The starting design was a 78-residue minibinder with three helices, modelled against a DUF1857 domain-containing protein from Chitinibacteraceae. Nothing was tested at the bench, so all structures and effects on binding are computed predictions.

Target sequence: MHYEHLIQINDPADPMLTPLSRQQLWRGLLRRVERPGEFLVGVEAVRIVERGEGWLKREMQLGNLLVCDHVRFEHLHSVHFDTAPSEQHQGGSMHMQIEEPSEGALFVRFSYHTPLLEDGQYNAEEAQLIDYVKHAYRDTDVDAIRWIRELAETGELDGEG

Starting design: SEEKEKRRKEVKKQYDKAFERLDEIAKKYKLDEEEKKGTSAYRLLMLLRGLADSLSASEEAAKEFEKFVEKLEKIAEQ

The binder's second helix lay across the middle of the site. Its L44, L47, L48 and L51 covered a hydrophobic patch formed by the target's L116, L129, Y132 and V133, while R43 paired with target E126, and M46 and R49 met the loop around target Q88. The first helix touched target V41 and E44, and the third flanked target Y132.

The first mutant, R49M, was predicted to be severely damaging. The binder's arginine had rested against target Q88, and with methionine the model could not place the binder with any certainty. Methionine keeps much of arginine's length but lacks its charge and hydrogen-bond donors, which may have mattered beside this polar loop. The starting design remained the working design.

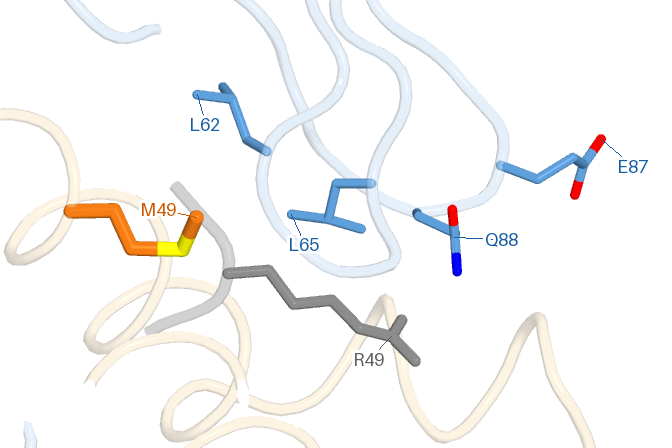
R49M, laid onto the earlier pose near target L62, L65, E87 and Q88, with the old side chain gray, the new one orange and target residues blue. The close-ups each come from a single predicted structure, whose polar contacts are dashed; the discussion ignores those that don't recur across predictions.

With D53P, S54H and F68H together, the modelled interaction got much stronger. In the loop after the binder's second helix, D53 had only grazed target L40 and L62, whereas proline settled against L62. H54 kept the serine's contact with target Y137 and its backbone hydrogen bond to T140, and also reached Y112. H68 stayed against target L129 and Y132. Removing a charge from beside a leucine and offering a ring to the tyrosines both made chemical sense, though neither was tested alone. This became the working design.

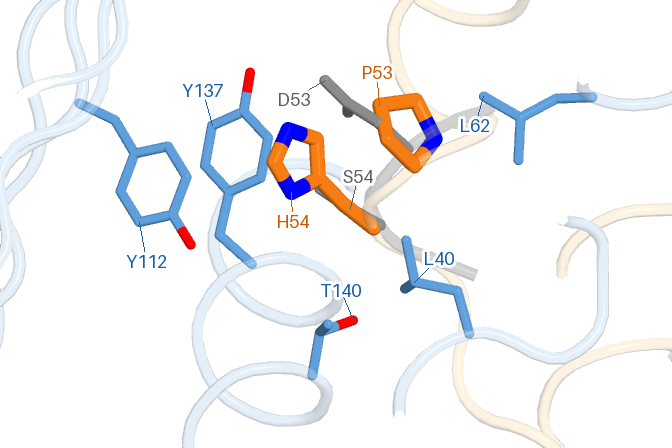
S54H and D53P among target L40, L62, Y112, Y137 and T140.

Combining A52K, L55I and F65Q lowered the predicted affinity. The binder's K52 added a hydrogen bond to the backbone of target L62 and touched L65, I55 traded a backbone bond with target T140 for one with V41, and Q65 hydrogen-bonded to target Y132, where phenylalanine had packed. Placing polar groups against largely nonpolar surfaces may have cost more than the new bonds returned.

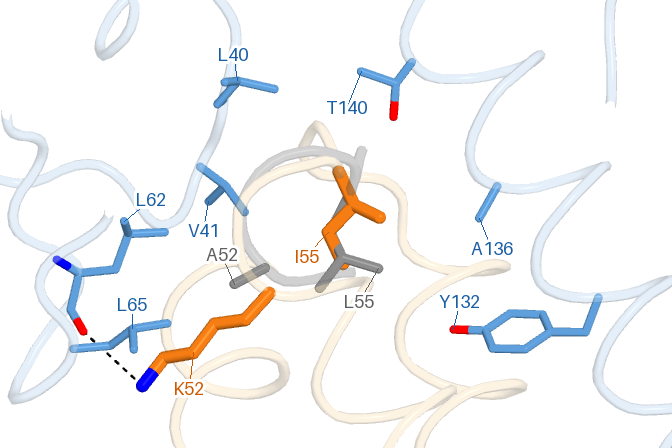
L55I and A52K with target V41, L62, L65, Y132 and T140.

The mutant carrying L51A, P53K and L55I came out far behind in the prediction. The binder's L51 had spanned target Y132, V133, A136 and Y137, but alanine reached only V133. K53 lay against target L62 and V67, and I55 against V41 and A136. Hollowing out the hydrophobic center was a likely cause, although a lysine among nonpolar residues could also have contributed.

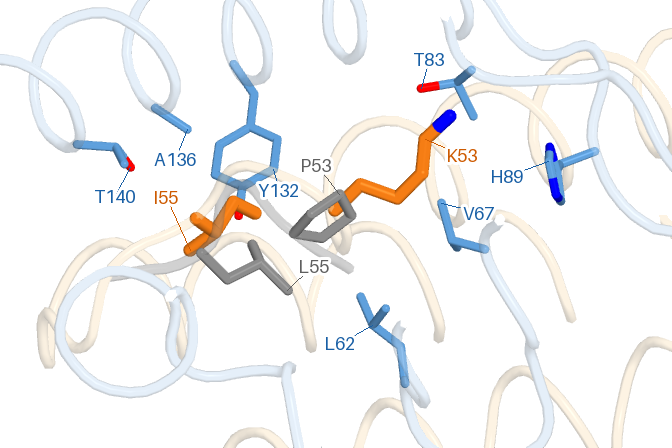
L55I and P53K with target L62, V67, Y132, A136 and T140.

L51F, A52G and K71E, made together, were predicted to bind worse. Phenylalanine met the same target residues as leucine, so the extra bulk found no new partner. Glycine nearly lost the alanine's contact with target L62 and tends to loosen a helix, while E71 brought a negative charge close to target E125. Any of these could have been responsible.

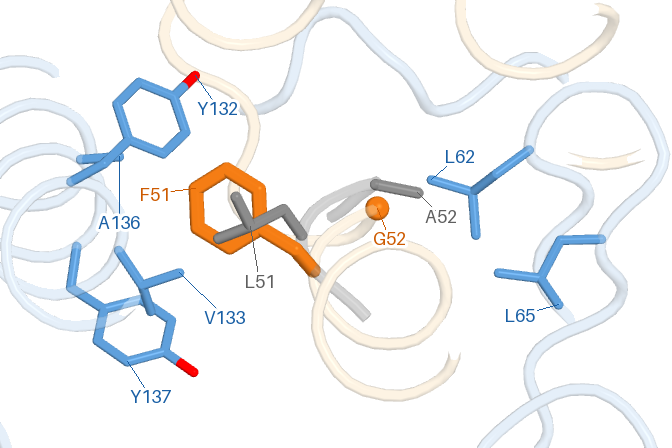
L51F and A52G beside target L62, Y132, V133, A136 and Y137.

L44M was predicted to be advantageous. The binder's leucine had touched target E126 and L129; methionine kept L129 and leaned toward E125 instead. Hydrogen bonds also returned from binder R8 to the backbone of target L40 and from binder S40 to target N123, though the binder's loop lost some contacts. A flexible, uncharged chain perhaps fitted this boundary between nonpolar and acidic surface more comfortably. The substitution joined the working design.

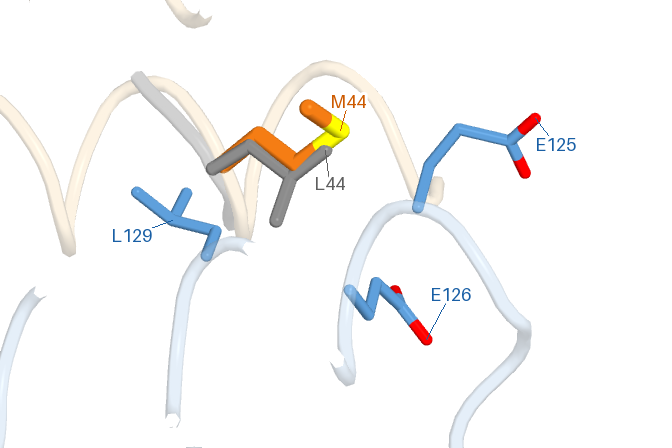
L44M next to target E125, E126 and L129.

Predicted affinity was lower with S40E. The binder's serine had hydrogen-bonded to target N123 and E126. Glutamate kept the bond to N123 but merely rested against E126, probably a poor exchange, since one carboxylate now lay next to another.

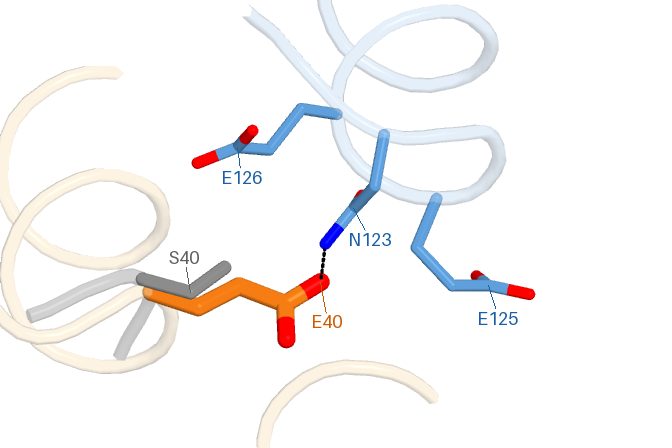
S40E near target N123, E125 and E126.

P53L was tolerated, leaving the prediction about level. Leucine retained the contact with target L62 and added M60, while binder H54 lost its backbone bond to target T140. Proline's rigidity therefore seemed dispensable, at least with another nonpolar residue in its place. The working design kept proline.

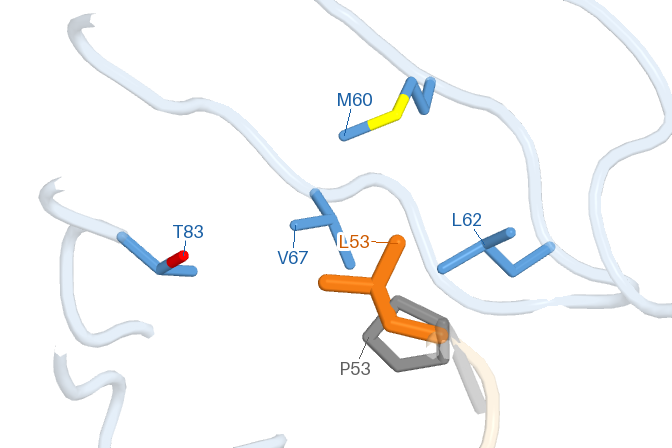
P53L with target M60, L62, V67 and T83.

The modelled interaction weakened with H54L. Leucine preserved the histidine's contacts with target Y112, Y137 and T140, so the immediate partners did not explain the result. Nearby, binder L51 lost target Y137 and binder S56 lost its hydrogen bond to target D139, suggesting that the flat, polar ring seated this region better.

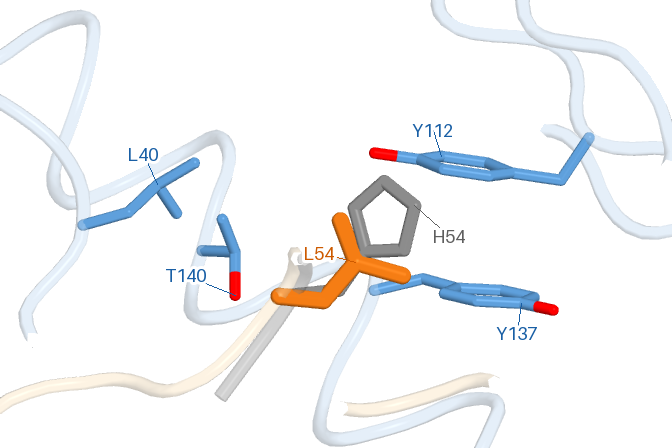
H54L among target L40, Y112, Y137 and T140.

M44K came out behind in the prediction. The lysine still touched target L129, reached E126 and formed a salt bridge with E125, but binder S40 lost its bond to target N123. An exposed salt bridge often returns little, and here it may not have paid for taking a charged group partly out of water.

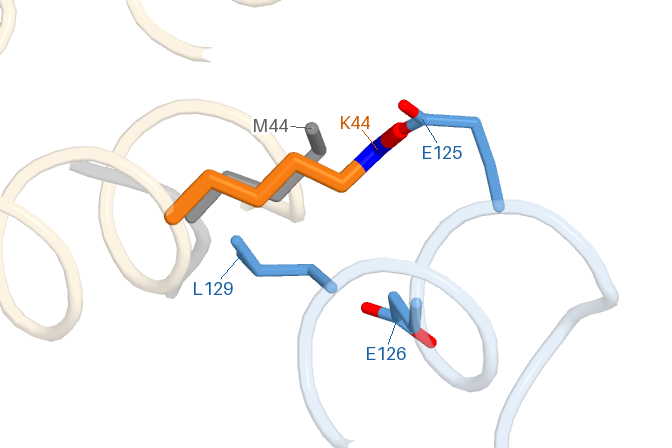
M44K beside target E125, E126 and L129.

A mutant with K12F, S56Y and H68V was predicted to bind worse. The binder's F12 touched target V41 and G42 but gave up the salt bridge with E44. Y56 spread over target D139, T140 and D143 without the serine's hydrogen bond to D139, and V68 no longer reached target Q128. Each traded a polar interaction for a greasier side chain, which plausibly suited these acidic and polar margins poorly.

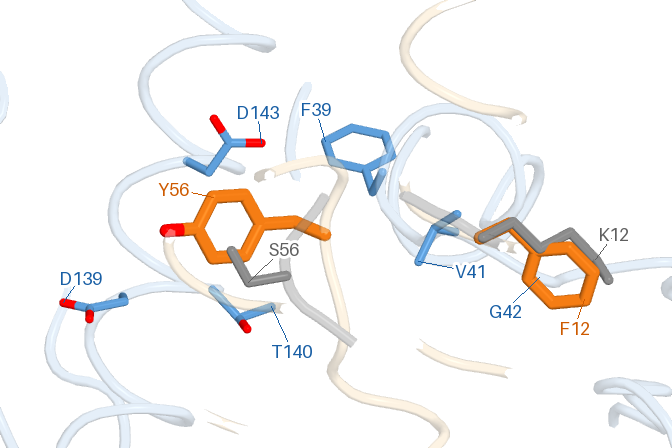
S56Y and K12F near target V41, G42, D139, T140 and D143, with the old binder laid onto the new pose.

Together, R8K, M46Q and I75E were predicted to be damaging. The binder's R8 had hydrogen-bonded to the backbone of target G37 and L40, whereas lysine made only glancing contact with V41. Q46 kept target Q90 and L116 but lost Q88 and H89, and E75 scarcely met target E125, against which isoleucine had rested. All three positions lost contacts, so the cost could not be assigned to one.

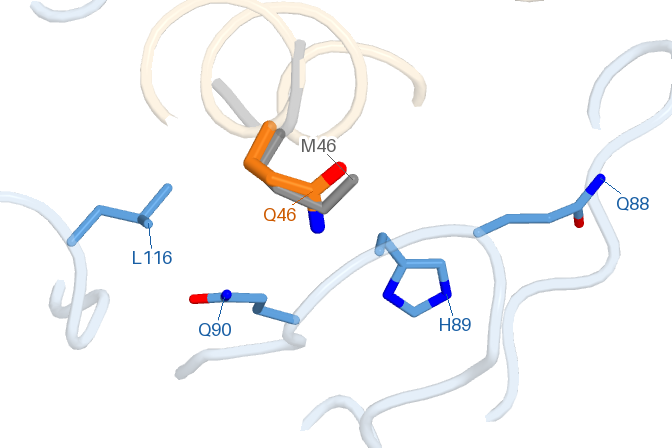
M46Q with target Q88, H89, Q90 and L116.

E64D made no clear difference to predicted affinity and was not kept. The shorter acid still lay against target Y132, so side-chain length appeared to matter little here.

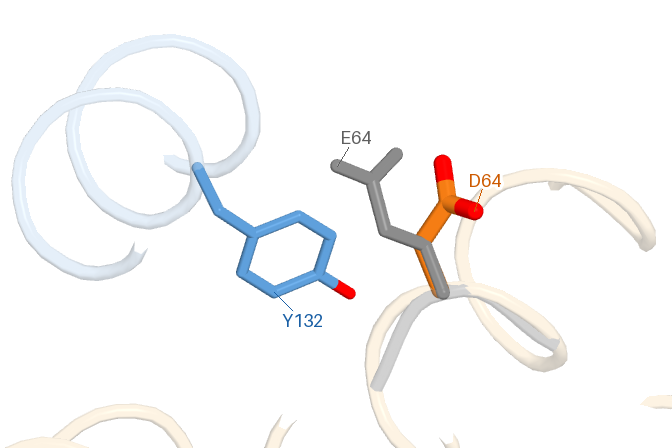
E64D beside target Y132.

With R49I, the modelled interaction became far weaker. In the working design, the binder's arginine lay against target L65 and Q88 and hydrogen-bonded to the Q88 backbone. Isoleucine hardly reached Q88, the binder shifted, and its K12 and Y15 lost target V41. That such distant contacts suffered suggested that R49 helped to orient the whole binder.

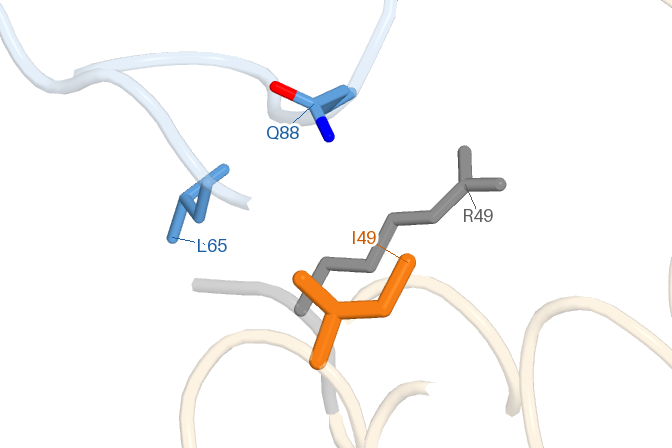
R49I near target L65 and Q88.

R49T was predicted to bind much worse as well. Threonine touched target H89 in place of L65 and Q88, the binder again moved, and its R8 lost the backbone bonds to target G37 and L40. Since methionine had offered length and threonine a hydroxyl, the position seemed to need arginine's combination of reach and a charged, hydrogen-bonding tip.

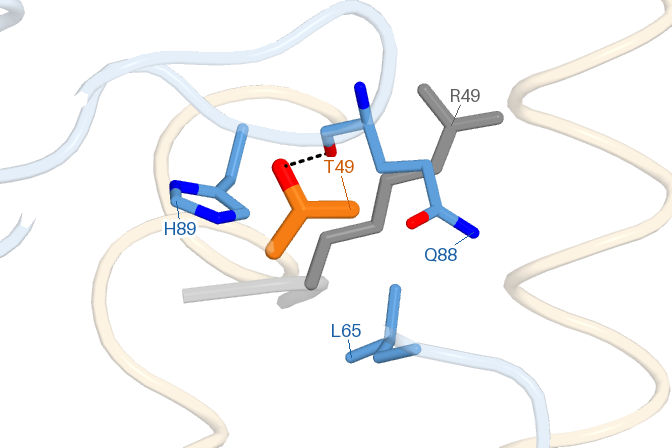
R49T with target L65, Q88 and H89.

F65L was tolerated in the prediction, with no clear gain, and the working design kept phenylalanine. Leucine lay against target Y132 just as the ring had, implying that nonpolar bulk was enough.

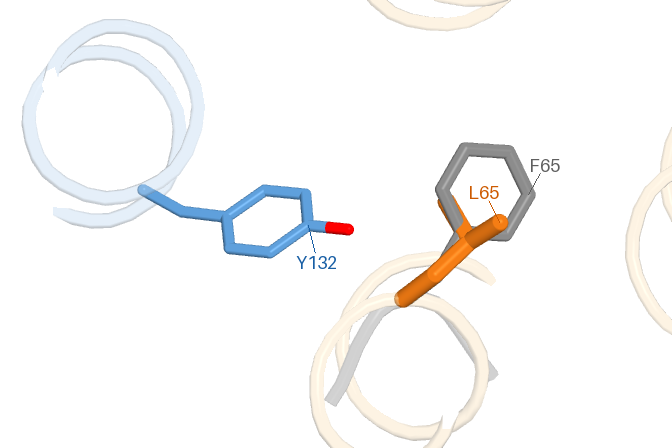
F65L against target Y132.

Predicted affinity was lower when M44E, E64D and I75R were combined. The binder's R75 made a salt bridge with target E125 and D64 stayed against Y132, but the new glutamate at 44 retained only target L129, and binder R49 lost its bond to the Q88 backbone. E64D had been neutral alone, so suspicion fell on the other two, especially an acid placed beside target E125 and E126.

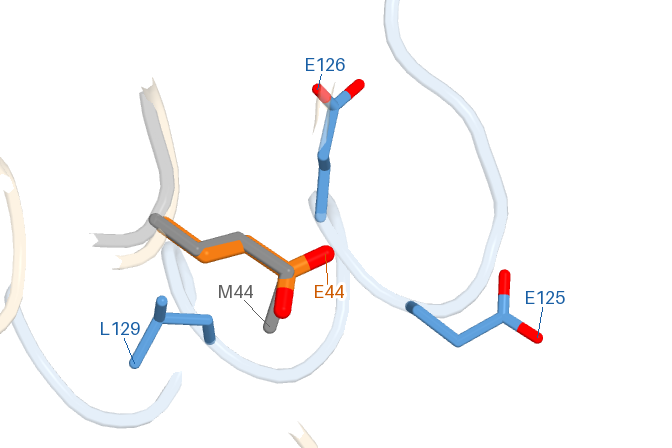
M44E near target E125, E126 and L129.

The best design overall carried L44M, D53P, S54H and F68H. It came out far ahead of the start in the prediction, and its interface was modelled with confidence.

Final design: SEEKEKRRKEVKKQYDKAFERLDEIAKKYKLDEEEKKGTSAYRMLMLLRGLAPHLSASEEAAKEFEKHVEKLEKIAEQ

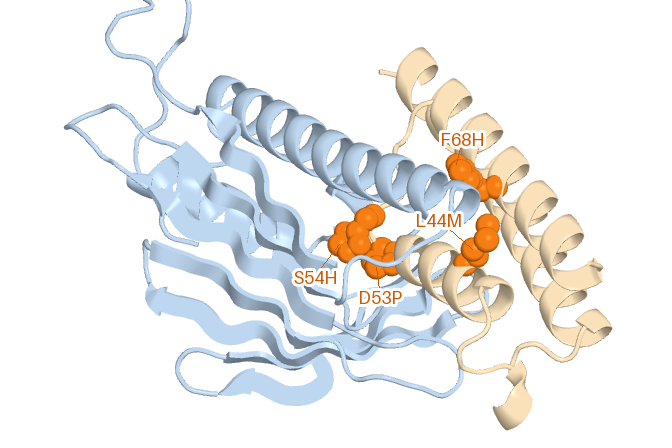
The whole final complex, with the target pale blue, the binder pale orange and side chains that differ from the start as orange spheres.

For this target, the predictions favor a hydrophobic second helix covering its L116, L129, Y132, V133 and Y137, with leucines at binder positions 47, 48 and 51, although 47 and 48 were never varied. Arginine at binder position 49, reaching the target's Q88 loop, was the clearest requirement. Methionine suited position 44 better than leucine or lysine, and serine suited 40 better than glutamate. In the binder's loop, the predictions favor proline or leucine at 53 against target L62, and histidine at 54 against target Y112 and Y137. Beside target Y132, binder position 64 accepted either acid and 65 either phenylalanine or leucine.

Evidence from combined substitutions was less certain, but it supported keeping binder R8, K12 and S56 for their polar bonds, along with M46, L51 and A52 for their packing. The predictions argue against replacing R49, shrinking L51, charging position 44 or bringing acids near target E125 and E126, and a new salt bridge did not by itself make a better modelled design.